Mutations on a three-helix minibinder against the Ada protein

The target is the Ada protein from Enterobacteriaceae, a bacterial protein that repairs alkylated DNA; the chain used here may be only one domain of it. The binder is a minibinder of 79 residues. No binding was measured for anything described here: the structures, the contacts and the effects of every mutation are all computed.

Target sequence: MAGLALPPCSTGMTPKAWQQSWRARRLRDALTKGETVTQAILNAGFPDSGSYYRKADETLGMTAKQFRKGGDNLPVRYALADCALGRCLVAESERGICAILLGDDDAGLIASLHELFPAAQDEPADRPFQQRVRQVIASINARDMPLSLPLDIQGTAFQQQVWQALRTIPCGEIVSYQQIASAIGKPKAVRAVASACGANKLAIVIPCHRVVRGDGALSGYRWVVARKAQLLQREARHEDK

Starting binder sequence: MEELLRELIEIGEEIIARGGKATSYEKNEMLNLLAELEQEAEENEEQYDRAHDFWEAYKRTGDAANLRRMIAIYREVLA

Structure prediction before any mutation:
Amino acid sequence: MAGLALPPCSTGMTPKAWQQSWRARRLRDALTKGETVTQAILNAGFPDSGSYYRKADETLGMTAKQFRKGGDNLPVRYALADCALGRCLVAESERGICAILLGDDDAGLIASLHELFPAAQDEPADRPFQQRVRQVIASINARDMPLSLPLDIQGTAFQQQVWQALRTIPCGEIVSYQQIASAIGKPKAVRAVASACGANKLAIVIPCHRVVRGDGALSGYRWVVARKAQLLQREARHEDK
Amino acid sequence: MEELLRELIEIGEEIIARGGKATSYEKNEMLNLLAELEQEAEENEEQYDRAHDFWEAYKRTGDAANLRRMIAIYREVLA
């Protein structure tokens, strides 16, 4: 429990983070109403002296064009495979692995992928991707084998803060939702932290299974509480001394 | 605080107006606003917890009645 040494989240709900959140909402509103990307950036009050589009993309967590179409327009490849935890869907974008989903049937997994990325355009799997899928499966099957592939972690600024904090939890350790909330500088936002954990698109690699209630209860896991228990037992057993 | 509640209401109402199915971007925006509300709230915490319960129930069931109940709580706070 005391082994979680997360960096301070200076960009949480500080005065700067609050102002940037307000600008993000104004930018989204302007784009939804059909303003040009340049006009929306200026009207939201961004202090841009360099690259307008890069700052807007960072604020939205996606390109402005993708936002107007309801999500990421980048092509995705996916494949389905067996793993130690059941059926697994692995998906990638041009930036890296963007989904690792666990489930019991392929149709449900494919439906989940399209719900997460409603504007994604499916592309056929190719041989290099199939090799990356094998690496992902090997990492899932191992007790503690970090995945060395690039990741494309898409989400809001708050989700990113939570998921970054999760990634620092060592194998074999368990933390509470409250500890994550405190580590990101938002100690009152415990329910939102739990919701962000449930929004995790990258099973195992973003280790939301290592977060539990303060009383130790396994209250939820996007891919079923039984899998969370299995993962925790596997991680504890290997490092048990 | 009033602006956060109005935004939460607006998004909820837009979802209902479109037939009650939230997009993934609306769900992400709701999460962001709920995180801000949780962090900033100094009063009405029990009402906000109940509203959050309705949001979670909506996500689990797809039943827009939960969105209406969530919105009603926020409107009661604004009144």
């Amino acid at each position: 429990m005391a082994g979680l040494a997360l960096p301070p989240c200076s960009t949480g709900m500080t005065p700067k983070a609050w102002q940037q959140s307000w600008r993000a909402r104004r930018l989204r509103d302007a784009l939804t109403k059909g303003e040009t990307v340049t006009q929306a950036i200026l009207n939201a009050g961004f202090p841009d002296s360099g690259s307008y589009y890069r700052k807007a993309d960072e604020t939205l967590g996606m390109t402005a064009k993708q936002f107007r179409k309801g999500g990421d327009n980048l092509p995705v490849r996916y494949a389905l495979a067996d793993c130690a935890l059941g059926r697994c869907l692995v998906a990638e974008s041009e930036r890296g692995i963007c989904a690792i989903l666990l489930g019991d049937d392929d149709a449900g997994l494919i439906a989940s992928l399209h719900e997460l990325f409603p504007a994604a355009q499916d592309e056929p799997a190719d041989r290099p991707f199939q090799q990356r899928v094998r690496q992902v499966i090997a990492s899932i099957n191992a007790r503690d084998m970090p995945l060395s592939l690039p990741l494309d972690i898409q989400g809001t600024a708050f989700q990113q803060q939570v998921w970054q904090a999760l990634r620092t939890i060592p194998c074999g350790e368990i933390v509470s939702y409250q500890q994550i909330a405190s580590a990101i500088g938002k100690p009152k936002a415990v329910r939102a932290v739990a919701s962000a954990c449930g929004a995790n698109k990258l099973a195992i690699v973003i280790p939301c299974h290592r977060v539990v209630r303060g009383d130790g209860a396994l209250s939820g896991y996007r891919w079923v509480v039984a899998r969370k228990a299995q993962l925790l037992q596997r991680e504890a057993r290997h490092e048990d001394k | 605080m009033e602006e956060l509640l109005r935004e939460l209401i607006e998004i909820g109402e837009e979802i209902i107006a479109r037939g009650g199915k939230a997009t993934s971007y609306e769900k992400n925006e709701m999460l962001n606003l709920l995180a801000e509300l949780e962090q900033e709230a100094e009063e009405n915490e029990e009402q906000y917890d109940r509203a959050h319960d309705f949001w979670e129930a909506y996500k689990r069931t797809g039943d827009a009645a939960n969105l209406r109940r969530m919105i009603a709580i926020y409107r009661e706070v604004l009144a």

The site on the target has a strongly basic stretch, with Lys186, Lys188 and Arg191 close together in sequence and Ala189, Val190 and Ala192 among them. Beside it lie Phe158, Ser195 and Ala196, which offer a less charged surface, and further along come Thr156, Gln159 and the acidic Glu115.

The binder met this site with helices 2 and 3. In helix 2, Lys27 paired with target Glu115, Asn28 hydrogen-bonded to Gln159, and Leu31 and Ala35 lay against Phe158. Further along, the side chains of Glu38 and Gln39 hydrogen-bonded to the target's backbone, Glu38 at Arg191 and Ala192 and Gln39 at Lys188. In helix 3, Glu45 formed a salt bridge with Lys188, Asp49 and Asp53 did so with Arg191, His52 rested on Arg191, and Glu56 hydrogen-bonded to Ser195. Each trial below changed the best sequence so far, called the parent sequence.

Trial 1 put isoleucine in place of Asn32, in helix 2. Predicted binding was reduced, and the parent sequence stayed as it was. Asn32 had made only slight contact with target Phe158. With isoleucine the model did not settle on a reliable placement, so there are no new contacts to read, and the old ones do not explain the loss.

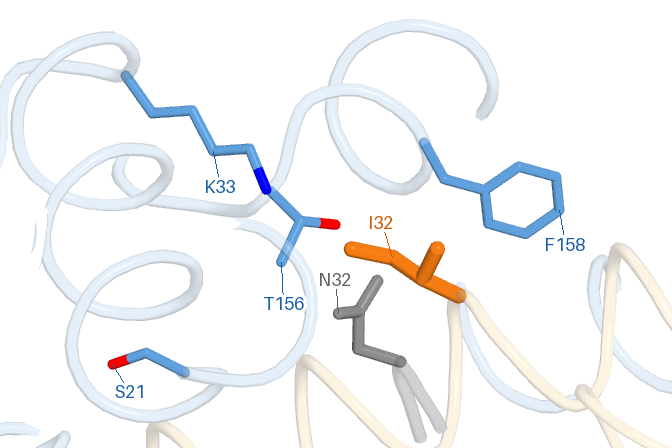
Isoleucine in place of Asn32, with target residues Thr156 and Phe158 among those drawn; the old side chain is gray, the new one orange and the target blue. Dashes in these pictures mark polar contacts in a single prediction; some don't hold up in repeat predictions, and the text doesn't count them.

Trial 2 put methionine in place of Glu38, in helix 2. The modelled interface deteriorated, and the mutation was dropped. Glu38 had lain against target Ala189 and Arg191, its side chain hydrogen-bonded to the backbone of Arg191 and Ala192. Methionine left no dependable pose. A likely reason is that its side chain has neither the negative charge nor the hydrogen-bonding oxygens of glutamate.

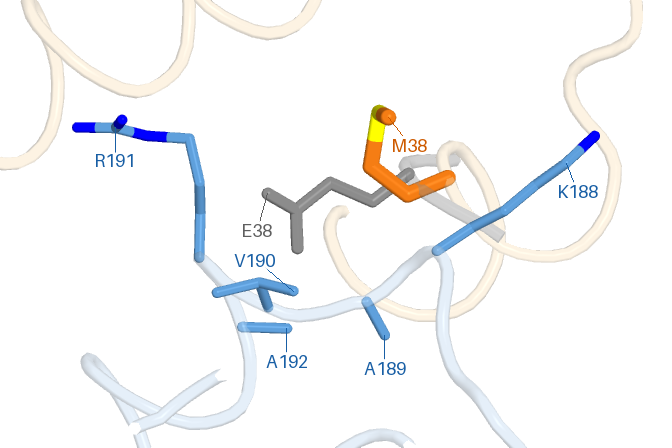
Methionine in place of Glu38, with target residues Lys188 to Ala192 drawn.

Trial 3 made two mutations in helix 2, histidine in place of Asn28 and phenylalanine in place of Glu40. The pair underperformed the parent sequence in silico and was not kept. Asn28 had touched Thr156 and Gln159 on the target and hydrogen-bonded to Gln159, while Glu40 had no lasting contact. No trustworthy pose came out for the double mutant. The loss of the Asn28 contacts may have contributed, but the two changes cannot be separated.

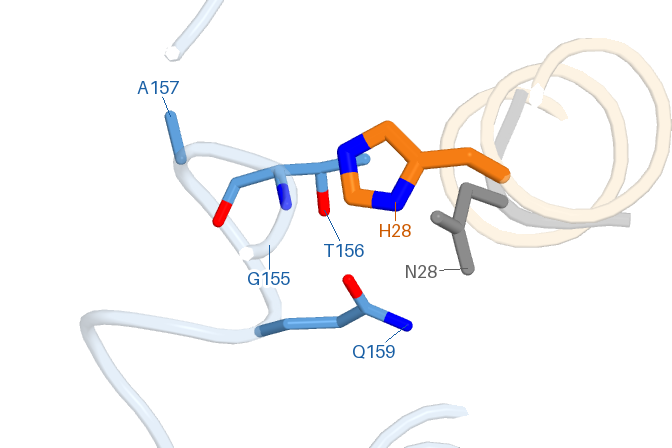
Histidine in place of Asn28, laid onto the earlier design's pose, with target residues Thr156 and Gln159 among those drawn.

Trial 4 put tyrosine in place of Gln39, in helix 2. Predicted affinity was lower, and the parent sequence again stood. Gln39 had rested on target Lys186, and its side chain had hydrogen-bonded to the backbone of Lys188. The tyrosine variant could not be placed with confidence. Tyrosine is bulkier and lacks glutamine's amide group, so it probably could not stand in for that contact.

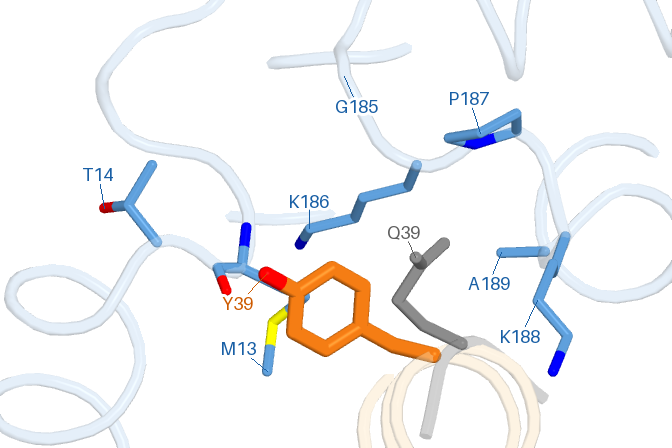
Tyrosine in place of Gln39, laid onto the earlier design's pose, with target residues Lys186 and Lys188 among those drawn.

Trial 5 put tryptophan in place of His52, in helix 3. Predicted binding was improved, and the mutation was carried forward. His52 had rested on target Arg191 alone; Trp52 covered both Arg191 and Ala192. The pose moved a little, and Glu38 gained contact with Lys188 and a side-chain hydrogen bond to the backbone of Val190. The larger aromatic surface of tryptophan probably helped at this spot.

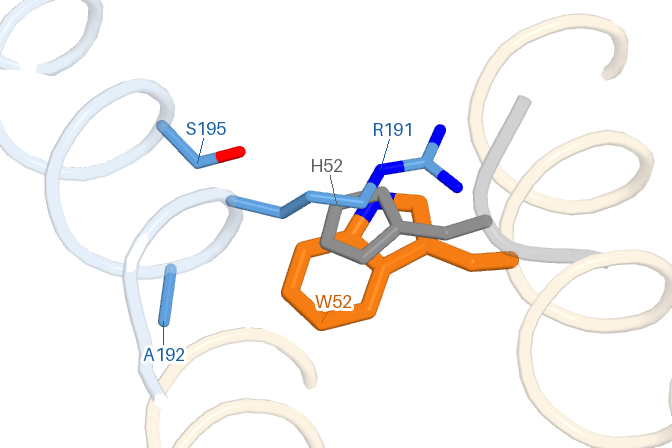
Tryptophan in place of His52, with target residues Arg191, Ala192 and Ser195 drawn.

Trial 6, now with Trp52 in the parent sequence, put alanine in place of Glu40, near the end of helix 2. The variant underperformed in silico and was set aside. Glu40 had no steady contact, and Ala40 only grazed target Lys188. Around it, Glu38 and Asp49 gained salt bridges with Arg191 while Asp53 lost its own. On contacts alone this looks no poorer, so the result stays unexplained.

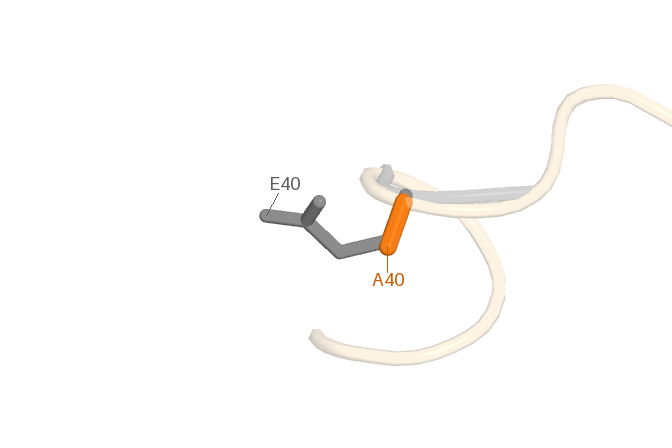
Alanine in place of Glu40, the old binder laid onto the new pose, with no target residue close enough to be drawn.

Trial 7 returned to Glu38, this time with tryptophan in its place. Predicted binding was greatly reduced, and the parent sequence was kept. By now Glu38 touched Lys188, Ala189 and Arg191 on the target, and its side chain hydrogen-bonded to the backbone of Val190, Arg191 and Ala192. The tryptophan variant gave no pose that could be relied on. A large, uncharged ring system is probably a poor substitute for a compact acid among these groups.

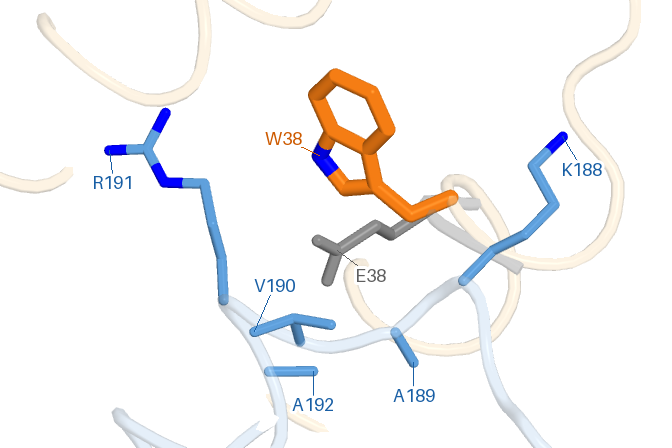
Tryptophan in place of Glu38, laid onto the earlier design's pose, with target residues Lys188 to Ala192 drawn.

Trial 8 put glutamine in place of Trp52, in helix 3. The modelled interface deteriorated, and Trp52 stayed. Gln52 still lay against target Arg191 but no longer reached Ala192, and the pose shifted slightly. Glutamine is smaller and not aromatic, so it probably covers less of this surface.

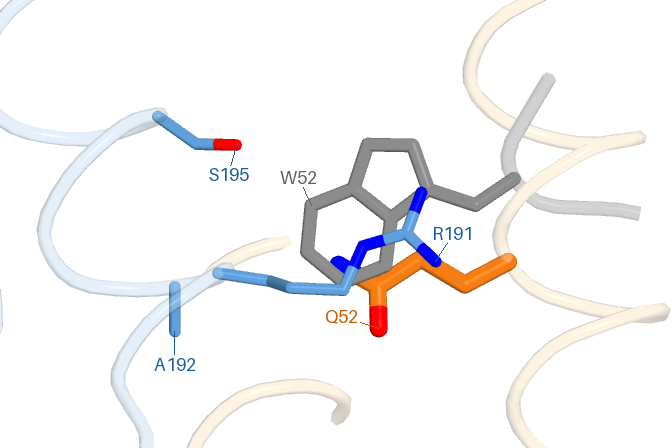
Glutamine in place of Trp52, with target residues Arg191, Ala192 and Ser195 drawn.

Trial 9 put isoleucine in place of Glu29, in helix 2. Predicted binding was essentially unchanged, and the mutation was not carried forward. Neither side chain had a steady contact with the target. Elsewhere Lys27 lost its salt bridge with Glu115, and on Arg191 the salt bridge from Asp53 gave way to ones from Glu38 and Asp49. A position without a firm contact may simply tolerate such a change.

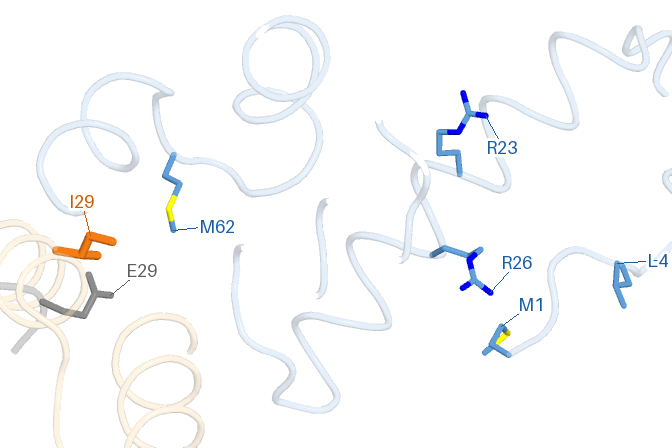
Isoleucine in place of Glu29, with target residues Met1, Leu4, Arg23, Arg26 and Met62 drawn.

Trial 10 put lysine in place of Glu38. Predicted affinity was much lower, and the mutation was rejected. The glutamate contacts were those described in trial 7, and with lysine no credible pose was found. Here the charge is reversed: a positive side chain would sit near target Lys188 and Arg191, where repulsion is the likely problem.

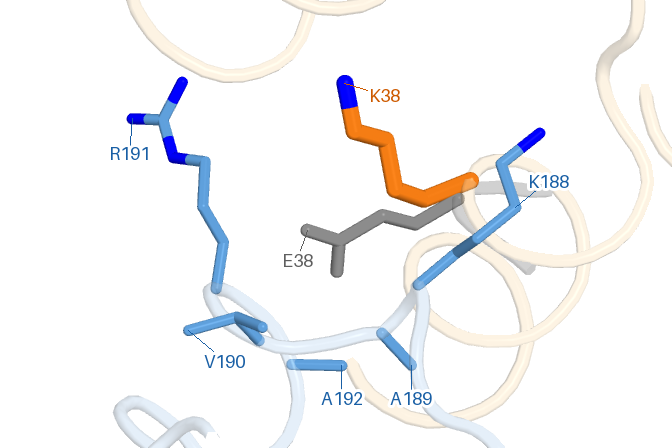
Lysine in place of Glu38, laid onto the earlier design's pose, with target residues Lys188 to Ala192 drawn.

Trial 11 put aspartate in place of Glu26, near the start of helix 2. The variant outperformed the parent sequence in silico and replaced it. Neither acid had a steady contact with the target. The pose shifted, and two neighbours lost contacts with target Glu115: the side-chain hydrogen bond of Ser24 to its backbone and the salt bridge of Lys27. The contacts therefore give no reason for the gain.

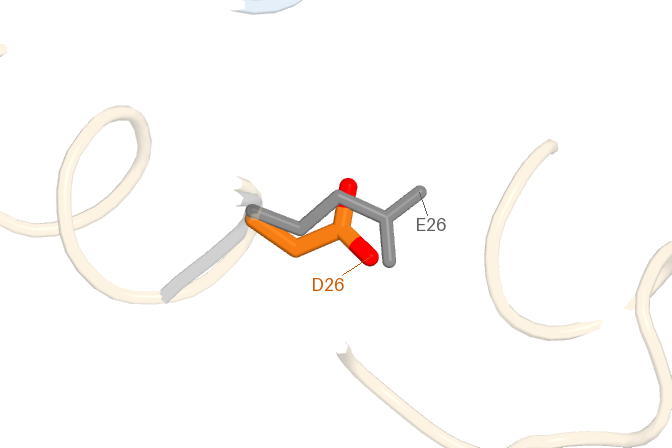
Aspartate in place of Glu26, the old binder laid onto the new pose, with no target residue close enough to be drawn.

Trial 12, with Asp26 and Trp52 both in the parent sequence, made two mutations: tyrosine in place of Glu7, in helix 1, and aspartate in place of Trp52, in helix 3. Predicted binding was greatly reduced, and neither was kept. Glu7 had no steady contact at this stage, whereas Trp52 lay on target Arg191 and Ala192. The model offered no secure pose. Losing the broad tryptophan surface may be part of the cause, though the pair was never split.

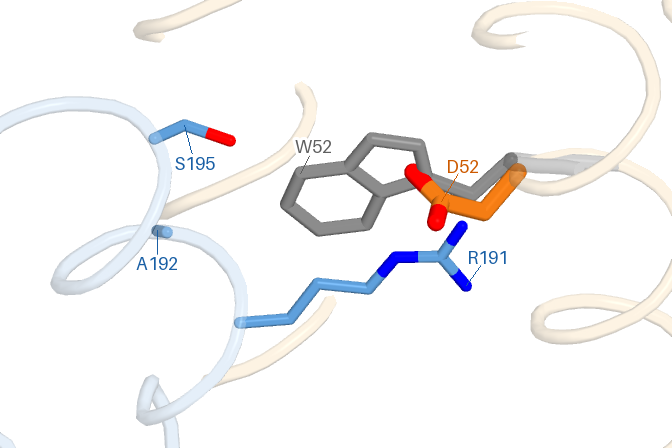
Aspartate in place of Trp52, laid onto the earlier design's pose, with target residues Arg191, Ala192 and Ser195 drawn.

Trial 13 made another pair, aspartate in place of Glu10, in helix 1, and serine in place of Glu56, in helix 3. Predicted affinity was lower, and the parent sequence stood. Glu10 had no steady contact before or after. Glu56 had only brushed target Arg191 and Ser195, and Ser56 lost even that. Asp53 also gave up its salt bridge with Arg191, while Glu38 gained one. Removing an acid near Arg191 may have cost something, but the share of each mutation is unknown.

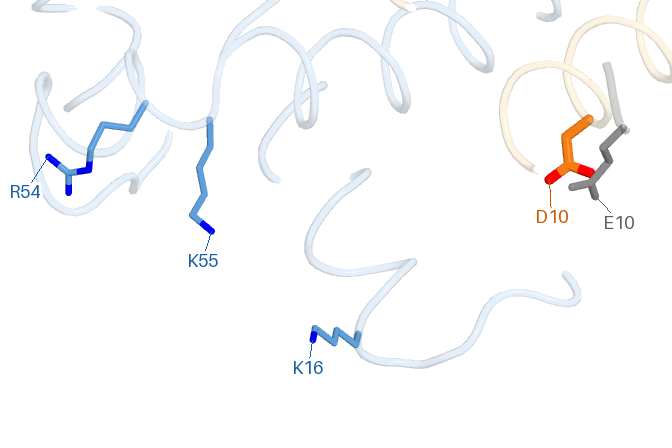
Aspartate in place of Glu10, with target residues Lys16, Arg54 and Lys55 drawn.

Trial 14 put phenylalanine in place of Gln39. The modelled interface deteriorated, and glutamine stayed. The binder took up a different pose, in which Phe39 lay against target Phe158 and its backbone hydrogen-bonded to Lys186. The side-chain hydrogen bond from Gln39 to the backbone of Lys188 was gone. Phenylalanine has no polar group in its side chain to restore it, which probably outweighed the new aromatic contact.

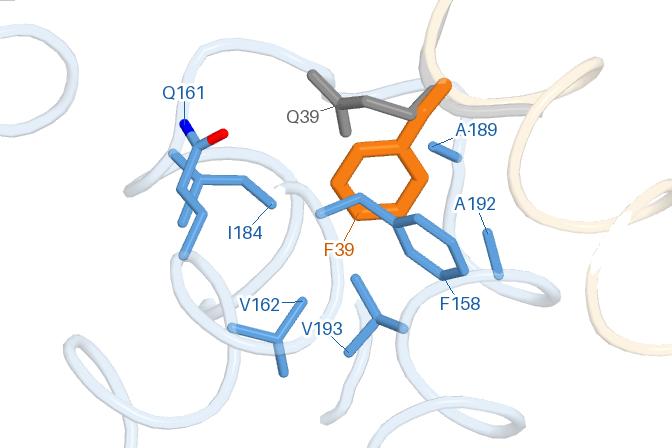
Phenylalanine in place of Gln39, the old binder laid onto the new pose, with target residues Phe158, Ala189 and Ala192 among those drawn.

Trial 15 put isoleucine in place of Glu56, in helix 3. Predicted binding was greatly reduced, and the parent sequence was unaltered. The slight touch of Glu56 on target Arg191 and Ser195 disappeared. Trp52 lost its contact with Ala192, and Asp53 its salt bridge with Arg191, though Glu38 gained one there. A greasy side chain probably suits the neighbourhood of a charged arginine less well than an acid does.

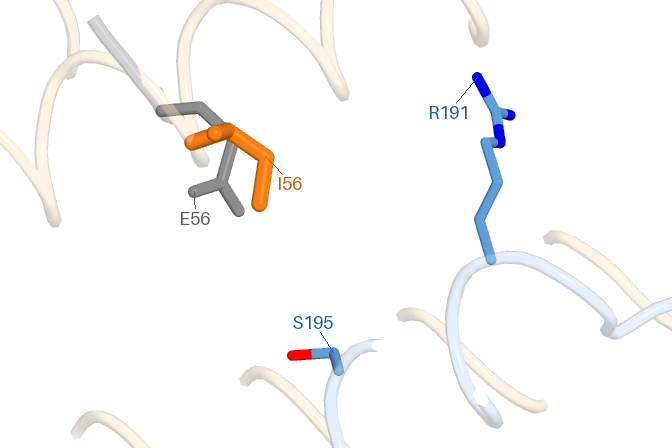
Isoleucine in place of Glu56, with target residues Arg191 and Ser195 drawn.

Trial 16 put valine in place of Glu38. The variant fell far below the parent sequence in silico and was discarded. This time the pose could be read: Val38 made only slight contact with target Lys188, and every side-chain hydrogen bond to the target's backbone was lost. New contacts elsewhere, such as Tyr25 against Pro118, did not make up for it. Valine is short and cannot hydrogen-bond through its side chain, which probably accounts for much of the loss.

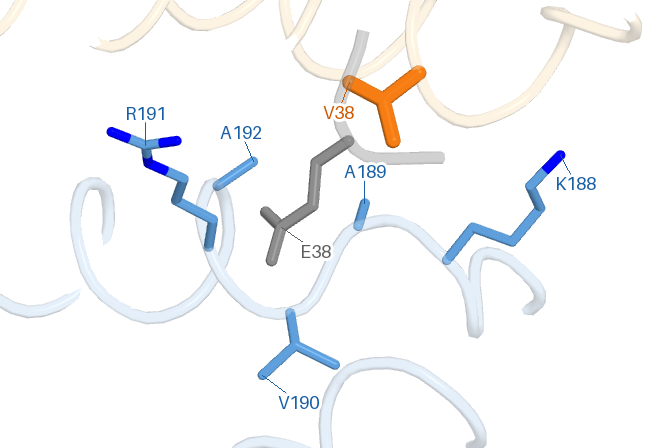
Valine in place of Glu38, with target residues Lys188 to Ala192 drawn.

Trial 17 made two mutations in helix 2, serine in place of Tyr25 and isoleucine in place of Ala35. Predicted affinity was much lower, and both were dropped. Tyr25 had no steady contact in this parent, while Ala35 lay against target Phe158. No reliable pose emerged. The bulkier isoleucine may not fit where alanine did, but the loss cannot be assigned to either mutation.

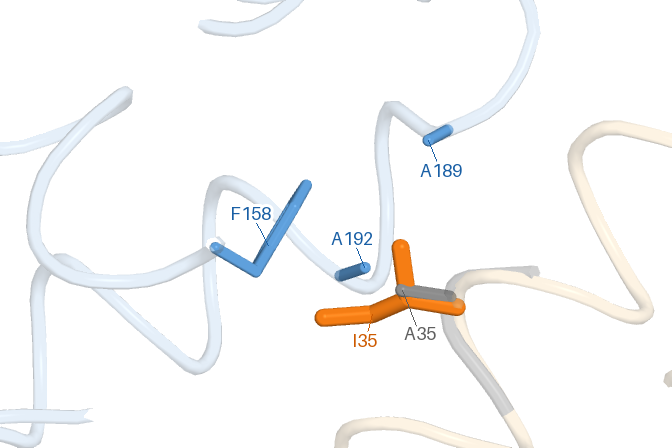
Isoleucine in place of Ala35, laid onto the earlier design's pose, with target residues Phe158, Ala189 and Ala192 drawn.

Trial 18 put aspartate in place of Asn28, in helix 2, and serine in place of Glu42, in the loop after it. Predicted binding was greatly improved, and both mutations were carried forward. Asn28 had been resting on target Thr156; Asp28 instead lay against Gln159 and hydrogen-bonded to it. Residue 42 only skimmed Lys188 before and after. The new bond at position 28 is the clearest visible change and may matter, but the mutations were not tried apart.

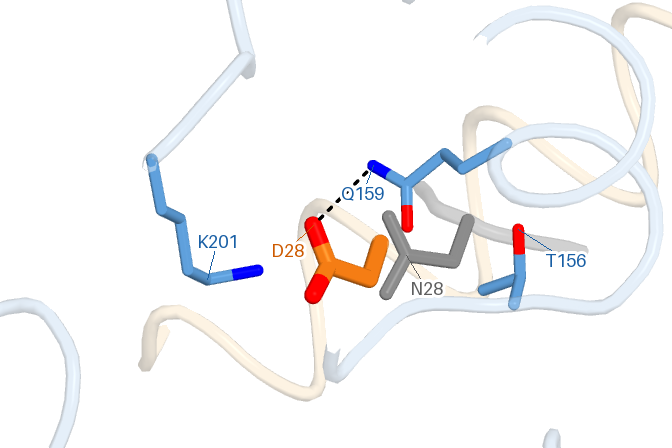
Aspartate in place of Asn28, with target residues Thr156, Gln159 and Lys201 drawn.

That sequence was the overall best. It carries Asp26, Asp28, Ser42 and Trp52, and its predicted binding is far better than that of the starting binder.

Final binder sequence: MEELLRELIEIGEEIIARGGKATSYDKDEMLNLLAELEQEASENEEQYDRAWDFWEAYKRTGDAANLRRMIAIYREVLA

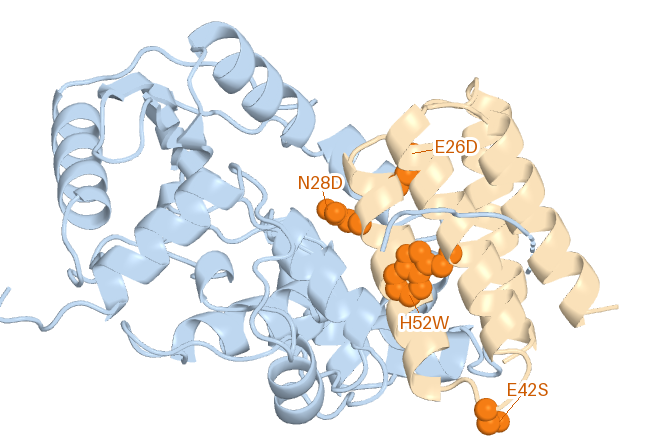
The whole final complex, with the target in pale blue, the binder in pale orange and the side chains that differ from the start as orange spheres.

What, then, does this target want from a binder, as far as the predictions go? Above all, they favor an acid at position 38. In the final model Glu38 touches Lys188, Ala189 and Arg191, and its side chain hydrogen-bonds to the backbone of Val190, Arg191 and Ala192. Methionine, tryptophan, lysine and valine all did worse there, so greasy or positive side chains are best avoided.

Next to it, position 39 favors glutamine, which reaches the backbone of Lys188; both aromatic replacements scored lower. At position 52, a broad aromatic side chain over Arg191 and Ala192 is favored: tryptophan beat histidine and glutamine, and aspartate did badly in a pair. Position 56 seems to prefer its glutamate, clearly over isoleucine and, less certainly, over serine. Glu45 and Asp53 form salt bridges with Lys188 and Arg191 in the final model. They fit the same pattern of acids facing a basic surface, but neither was mutated.

At position 28, a small polar side chain that can hydrogen-bond to Gln159 looks useful. Aspartate came with a large gain and histidine with a loss, each alongside a second mutation. Small Ala35 against Phe158 is probably best left alone, again on paired evidence.

Some results should be used without a story attached. Aspartate at position 26 helped, and changes at positions 32 and 40 hurt, for reasons the contacts do not show. One loose end remains in the final model: Glu29 sits close to target Asp57, and like charges repel. Isoleucine there made no difference in an earlier parent, so the position remains open to other side chains.